# Fitting a nanobody to a sigma factor domain

This site posed a problem of mixed chemistry: aromatic and leucine side chains lay close to charged groups, so a binder had to cover a greasy surface without stranding the charges around it. The target was the RNA polymerase sigma factor 70 region 4 type 2 domain-containing protein from Bianquea renquensis, and the binder was a nanobody. All structures and outcomes here came from computation, not experiment.

Target sequence: MFPVLGKEVIVDNERLTKALLKLPKLYREVLLLYYFLGYRDEAIGRLYGRCRSTINHRRSMALKRLRKEWEKLKHEE

Starting nanobody: DVQLVESGGGLVQPGGSLRLSCAASESIFRFYPMAWYRQGPGEQRELVAVILFGGMTDYADSVKGRFTISRDNAKNMVYLLMSNLRPEDTAVYYCNRGRRAPWGQGTQVTVSS

This is the structural model for those sequences.
């Protein structure tokens, strides 16, 4: 369970939970807001005081890093 | 808000195959991780397979190598291809986006000799 903006996000997969915890907090939060809570990049930008393009880039980098952590964990299992 | 409808279940012999389908009323699957769950008689609902927004997949140990989860974002569909079915796979199968109510009716899979 991950707290984001006073809400709780349930992640029902142990490997995904571990991979998310390995990310920098801001990367993890952008992924949770976008992919679990349905916020779009513009709305996330308003929350962080950043423009939509900055959030889009951060989300792209966060996904790339999540995939790397996911693949590391899968390999170790 | 979003309606999820499971289908494709049925009665099959051990060793058989089935393909389950999960239809969404809206184009949401690229935005959420989606999963298949199953619940056997007198049991709790268990996670079977998950597909993430990046296309990464994972499976319960009991079904690895036999089940394949997939997604077609253009058709708003998630699938579970089940192969080499065993009697212990008998359950009602549900799709969901992380154990969020409301659940669909599910689709019954019965594997019997």
């Amino acid at each position: 369970m991950f707290p984001v903006l006073g809400k709780e996000v349930i992640v029902d997969n142990e490997r995904l939970t571990k991979a998310l915890l390995k990310l920098p907090k801001l990367y993890r939060e952008v992924l949770l807001l976008y992919y679990f809570l349905g916020y779009r990049d513009e709305a996330i930008g308003r929350l962080y005081g950043r423009c939509r393009s900055t959030i889009n880039h951060r989300r792209s980098m966060a996904l790339k890093r999540l995939r790397k952590e996911w693949e590391k964990l899968k390999h170790e299992e | 808000d979003v309606q999820l409808v499971e289908s494709g279940g049925g009665l099959v012999q051990p060793g058989g195959s089935l393909r389950l389908s999960c239809a969404a009323s809206e184009s949401i699957f690229r935005f959420y991780p989606m999963a298949w769950y199953r619940q056997g008689p007198g049991e709790q609902r268990e996670l079977v397979a998950v597909i993430l927004f990046g296309g990464m997949t994972d499976y319960a140990d009991s079904v690895k190598g036999r089940f394949t989860i997939s997604r077609d974002n253009a058709k708003n569909m998630v699938y579970l291809l089940m192969s080499n079915l065993r009697p212990e796979d008998t359950a009602v199968y549900y799709c969901n986006r992380g154990r969020r109510a409301p659940w669909g009716q599910g689709t019954q899979v019965t594997v019997s000799s």

Residues are numbered sequentially along each chain, without an antibody scheme. Each variant was made from the incumbent, the best design so far, and compared with it.

## The hydrophobic patch and CDR1

The first mutation, F53S, replaced a CDR2 ring that lay against the target's Tyr35, Phe36, Leu63 and Leu66. With serine in place, the binder was predicted to underperform the starting design. No reliable pose emerged, but a small polar side chain probably left too much of this patch uncovered.

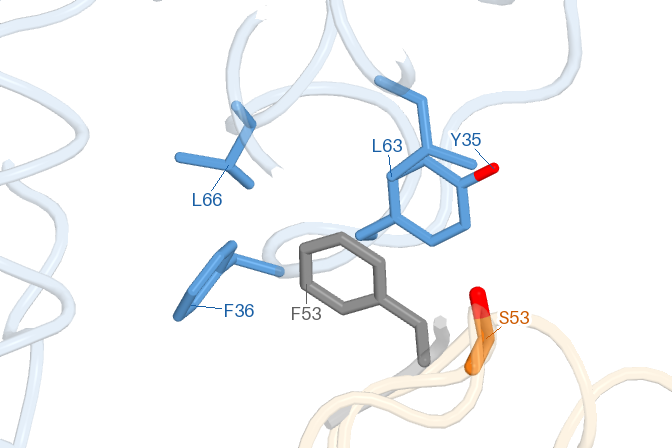
F53S beside the target's Tyr35, Phe36, Leu63 and Leu66, with the old side chain gray, the new one orange and target residues blue. Here and below, any dashes link polar atoms that lie close in one sampled model; a bond that most other predictions lack is treated as absent in the text.

P33L changed a CDR1 proline resting on the target's Phe36. The variant outperformed the starting design in the modelling and became the incumbent. The pose shifted, bringing leucine against the target's Asn13. Binder Arg30 and Tyr32 gained hydrogen bonds to the backbone of target Gly38 and Asp12, respectively, while binder Phe31 left target Tyr34 and Arg40. The benefit may have come from reseating the whole loop.

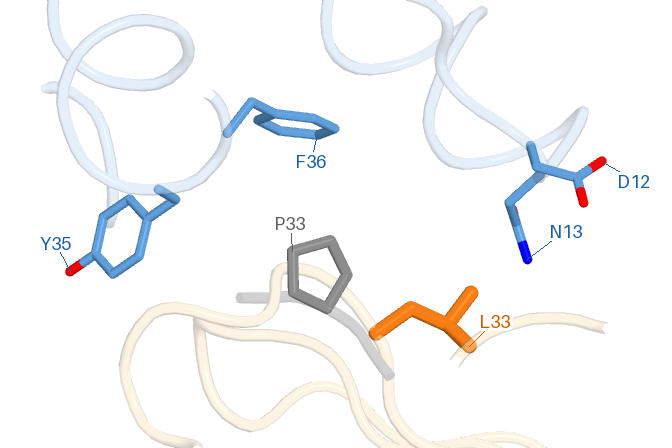
P33L with the target's Asp12, Asn13, Tyr35 and Phe36.

Y32R and G54T came together. Binder Tyr32 had contacted the target's Leu16 and Phe36 as well as the Asp12 backbone, and the Gly54 backbone had hydrogen-bonded to target Arg67. Swapping in the pair gave a far weaker predicted binder, with no dependable pose. A charge among hydrophobic residues or a branched side chain in place of glycine could each have been responsible.

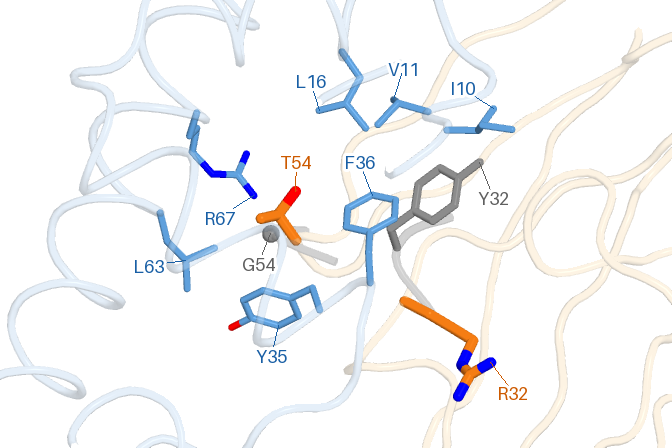
Y32R and G54T near the target's Leu16, Tyr35, Phe36, Leu63 and Arg67.

The next variant paired Y32M, at the same tyrosine, with D58A, at an aspartate that formed salt bridges to the target's Arg15 and Lys74. With both in place, the modelled binder fell behind the incumbent. Its pose was uncertain, and the loss of the ring could not be separated from the loss of the charge.

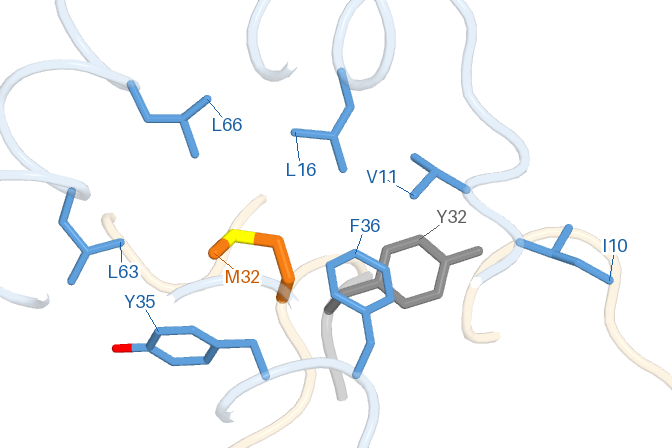
Y32M near the target's Leu16, Tyr35, Phe36, Leu63 and Leu66.

Y32H alone replaced the tyrosine that touched the target's Asp12, Leu16 and Phe36. Its computed standing was about level with the incumbent, which stayed. Histidine kept only the Phe36 contact, suggesting that a smaller aromatic ring could suffice here and that the hydrogen bond was dispensable.

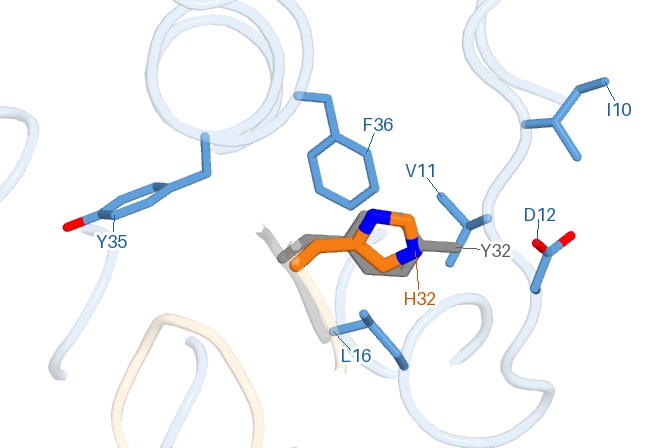
Y32H with the target's Asp12, Leu16, Tyr35 and Phe36.

F29M altered a CDR1 phenylalanine lying on the target's Tyr34. Swapping in methionine left predicted binding about the same. The new side chain only grazed target Tyr35, while binder Arg30 picked up contact with target Arg40. The original ring contact seemed to contribute little.

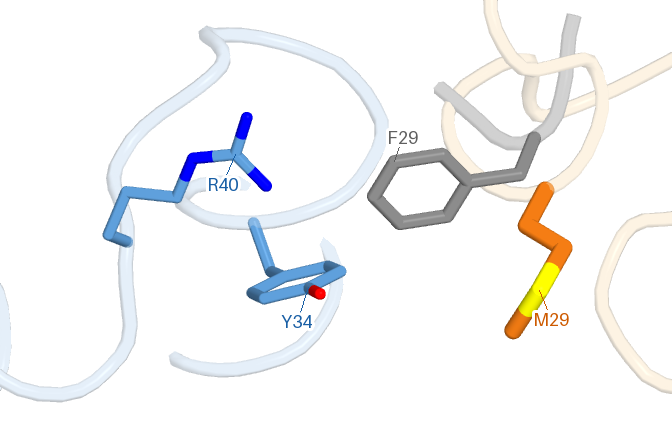
F29M with the target's Tyr34 and Arg40.

F29S cut back the same ring on target Tyr34 much further. With serine there, the modelled binder again appeared to match the incumbent. Serine also just brushed target Tyr35, so neither bulk nor hydrophobicity seemed necessary, and Phe29 was retained.

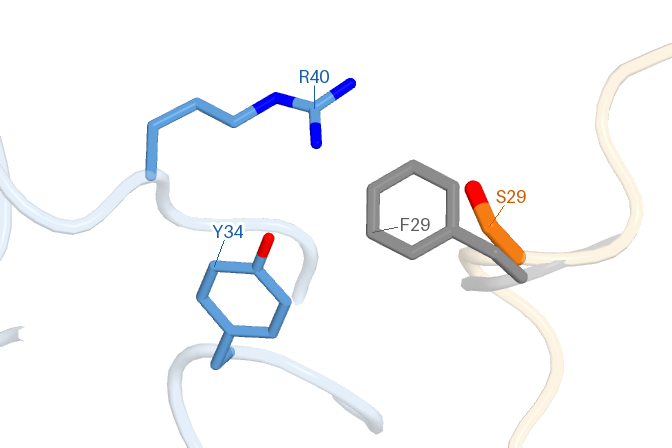
F29S with the target's Tyr34 and Arg40.

## CDR2 along the target's helices

M56W enlarged a binder methionine that lay across the target's Leu66, Arg67 and Trp70. The computed comparison put it below the incumbent. Tryptophan kept only the Arg67 contact, and the pose moved. The hydrogen bonds from binder Arg30 and Gly54 were lost, and binder Asp58 came close to the like charge of target Glu71. The rigid indole probably could not fit where a flexible chain had.

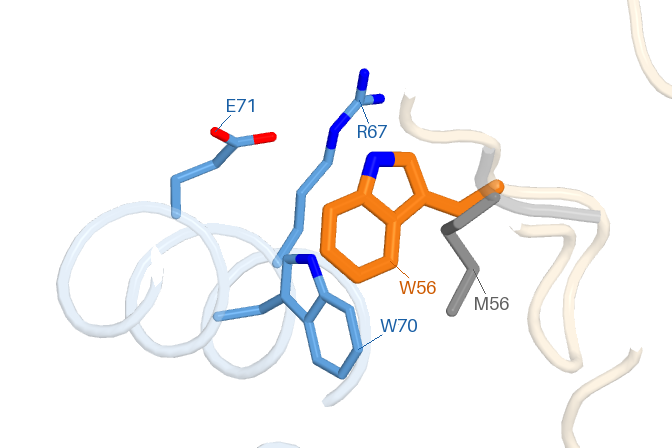
M56W with the target's Arg67, Trp70 and Glu71, the old binder laid onto the new pose.

M56R replaced the same methionine against target Leu66, Arg67 and Trp70. Swapping in arginine made a far weaker predicted binder. No trustworthy pose was found, though repulsion from Arg67 was a plausible cause. Taken with the tryptophan result, this suggested a need for a side chain both slender and uncharged.

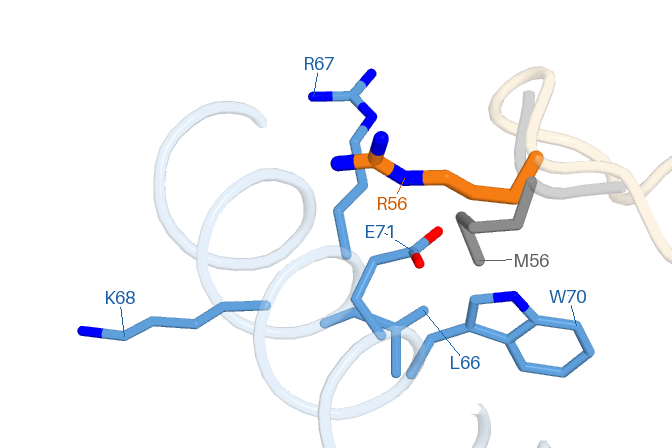
M56R laid onto the earlier design's pose, near the target's Leu66, Arg67, Lys68, Trp70 and Glu71.

F53L returned to the binder ring that now touched the target's Leu16, Tyr35, Phe36, Leu63 and Leu66. With leucine in place, the variant was predicted to outbind the incumbent and was carried forward. Leucine itself rested only on Tyr35, but binder Tyr32 gave up its hydrogen bond and gained packing against target Tyr35, Leu63 and Leu66. Leucine apparently made room for the tyrosine while remaining hydrophobic, as the earlier serine had not.

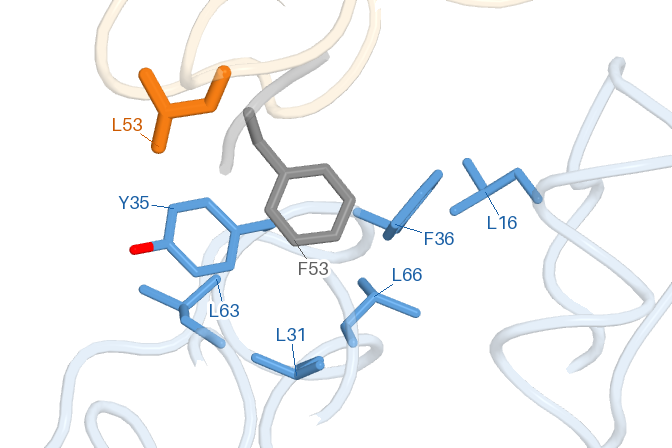
F53L with the target's Leu16, Leu31, Tyr35, Phe36, Leu63 and Leu66.

D58M removed the binder aspartate that now hydrogen-bonded to target Asn13, paired with Arg15 and lay against Trp70. In the modelling it ranked far below the incumbent and yielded no convincing pose. Methionine could replace neither polar interaction, which probably explained the drop and hinted that D58A had also been costly.

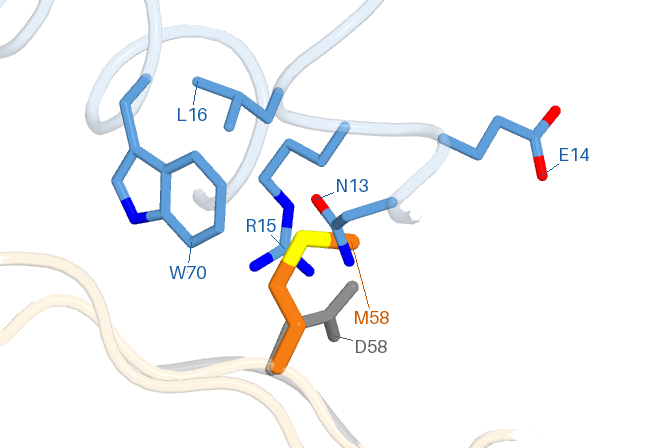
D58M laid onto the earlier design's pose, near the target's Asn13, Glu14, Arg15, Leu16 and Trp70.

## The loops around the target's aromatic residues

F31H and R100K were combined. Binder Phe31 had only skimmed target Tyr35, while Arg100 in CDR3 had hydrogen-bonded to the backbone of target Phe36. Swapping in both gave a weaker predicted binder. Lysine kept that bond, histidine reached Phe36, and binder Tyr32 gained a backbone hydrogen bond with Tyr35. However, binder Arg30 lost its bonds to the backbone of target Tyr34 and Gly38. That loss may have mattered, but neither mutation could be singled out.

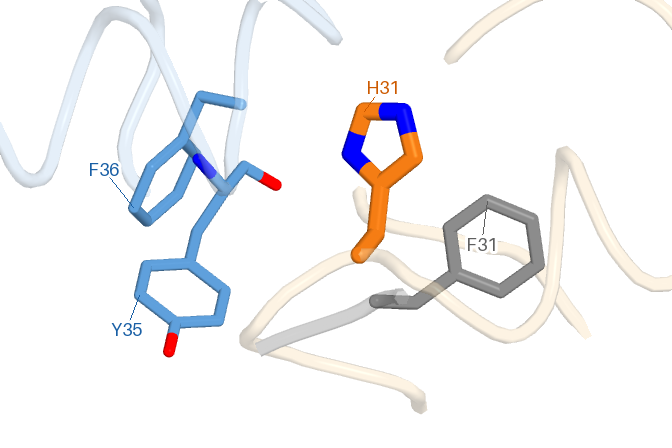
F31H with the target's Tyr35 and Phe36.

Y32A truncated the binder tyrosine now seated against target Leu16, Tyr35, Phe36, Leu63 and Leu66. With alanine there, the binder was predicted to fall far short of the incumbent. The pose could not be established, but a methyl group would presumably have left a cavity. Histidine had been tolerated earlier, though it retained a ring and was tried before Tyr32 took up this position.

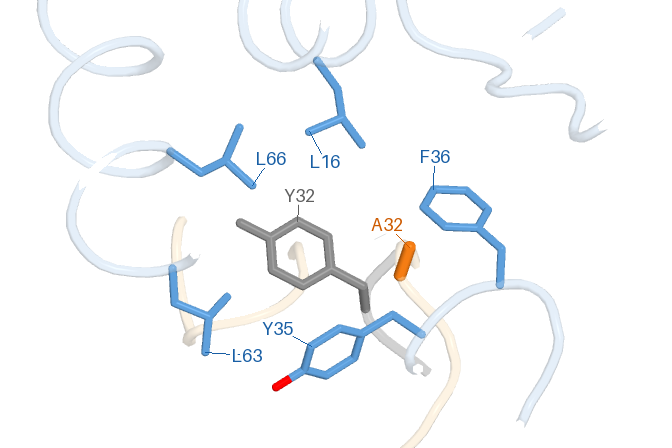
Y32A with the target's Leu16, Tyr35, Phe36, Leu63 and Leu66.

L33P restored the original proline in place of a leucine that only lightly touched target Asp12, Asn13 and Leu16. Its computed standing was below the incumbent's. Proline returned to target Phe36, the pose shifted, and binder Arg30 lost its hydrogen bonds to target Tyr34 and Gly38. New packing by binder Phe31 and Leu53 apparently did not compensate. Both directions of this exchange suggested that position 33 governed how CDR1 sat.

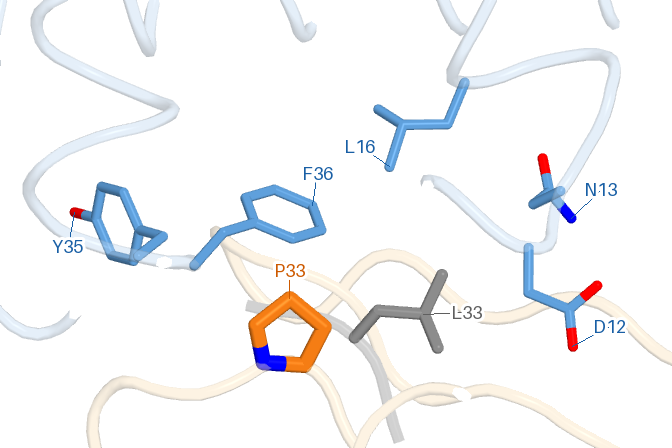
L33P with the target's Asp12, Asn13, Leu16, Tyr35 and Phe36.

## The rim of the interface

R30Y and F31Y changed neighbouring CDR1 residues. Binder Arg30 had hydrogen-bonded to the backbone of target Tyr34 and Gly38 and lain against Tyr34 and Arg40, close to the latter's positive charge. Binder Phe31 had hardly reached target Tyr35. Swapping in both tyrosines produced a far stronger predicted binder, the new incumbent.

Tyr30 packed against target Tyr34 and Arg40 without the old hydrogen bonds, Tyr31 remained marginal, and binder Arg100 gained packing on target Phe36. Replacing a repulsive arginine pair with a ring beside a cation was a plausible explanation, although neither mutation was tested alone.

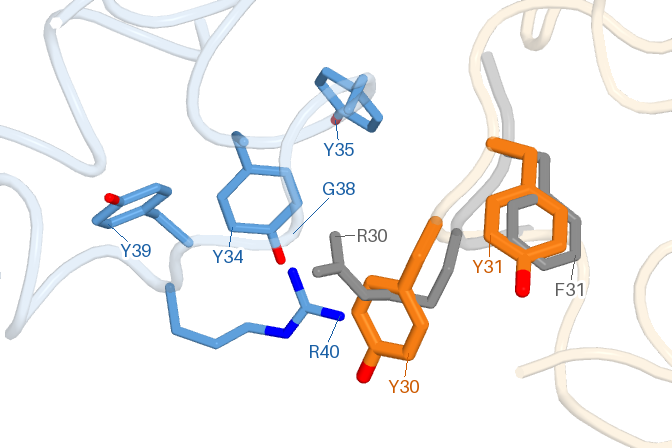
R30Y and F31Y with the target's Tyr34, Tyr35, Gly38, Tyr39 and Arg40.

T57L changed a CDR2 threonine at the fringe of target Arg15, Trp70 and Lys74. With leucine in place, the modelled binder fell far behind the incumbent. Leucine made the same faint contacts, so these did not explain the result. Threonine may have supported the local backbone shape.

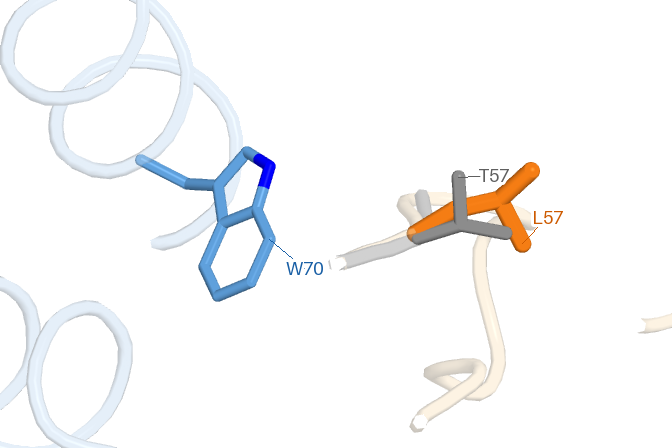
T57L with the target's Trp70.

F29N replaced a binder phenylalanine that by now only grazed target Tyr35. The computed comparison put it about level with the incumbent, which was kept. Asparagine was equally peripheral, consistent with the tolerance of methionine and serine.

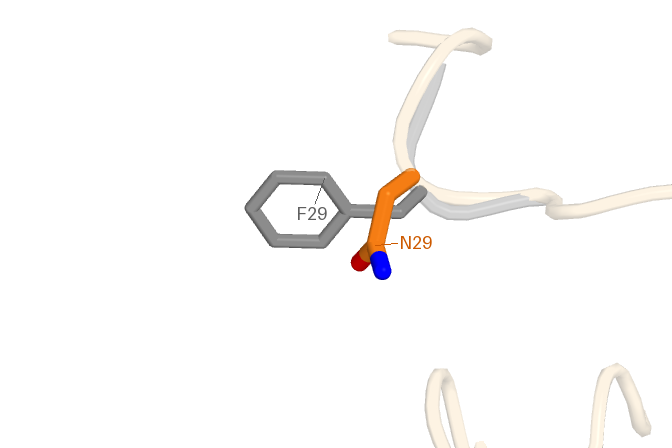
F29N, with no target residue close enough to be drawn.

## What the target asked of a binder

The best design carried R30Y, F31Y, P33L and F53L. It had a confidently modelled interface and was predicted to bind far better than the starting nanobody.

Final nanobody: DVQLVESGGGLVQPGGSLRLSCAASESIFYYYLMAWYRQGPGEQRELVAVILLGGMTDYADSVKGRFTISRDNAKNMVYLLMSNLRPEDTAVYYCNRGRRAPWGQGTQVTVSS

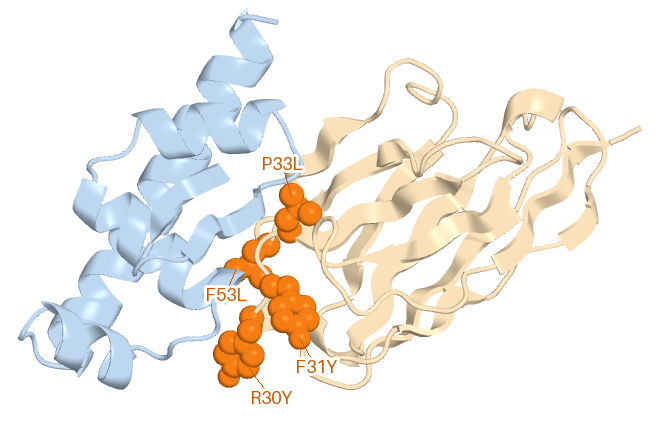
The final complex, with the target pale blue, the binder pale orange and side chains that differ from the start as orange spheres.

The predictions favored an aromatic ring at binder position 32, covering the target's Leu16, Tyr35, Phe36, Leu63 and Leu66, with leucines at binder positions 33 and 53 beside it. They favored tyrosines at 30 and 31 as a pair, the first lying against target Tyr34 and Arg40. In CDR2, they favored slender, neutral Met56 against target Arg67 and Trp70, threonine at 57, and acidic Asp58 facing target Asn13 and Arg15.

Other binder contacts were present but never tested in isolation: Tyr37 and Arg99 met target Asp12, Leu52 lay on Leu16 and Trp70, the Gly54 backbone bonded to Arg67, and Arg97 and Arg100 reached the target backbone around Phe36. Binder position 29 tolerated every replacement tried.

The predictions argued against very small side chains at binder positions 32 and 53, proline at 33, a bulky ring or positive charge at 56, leucine at 57, and loss of the negative charge at 58.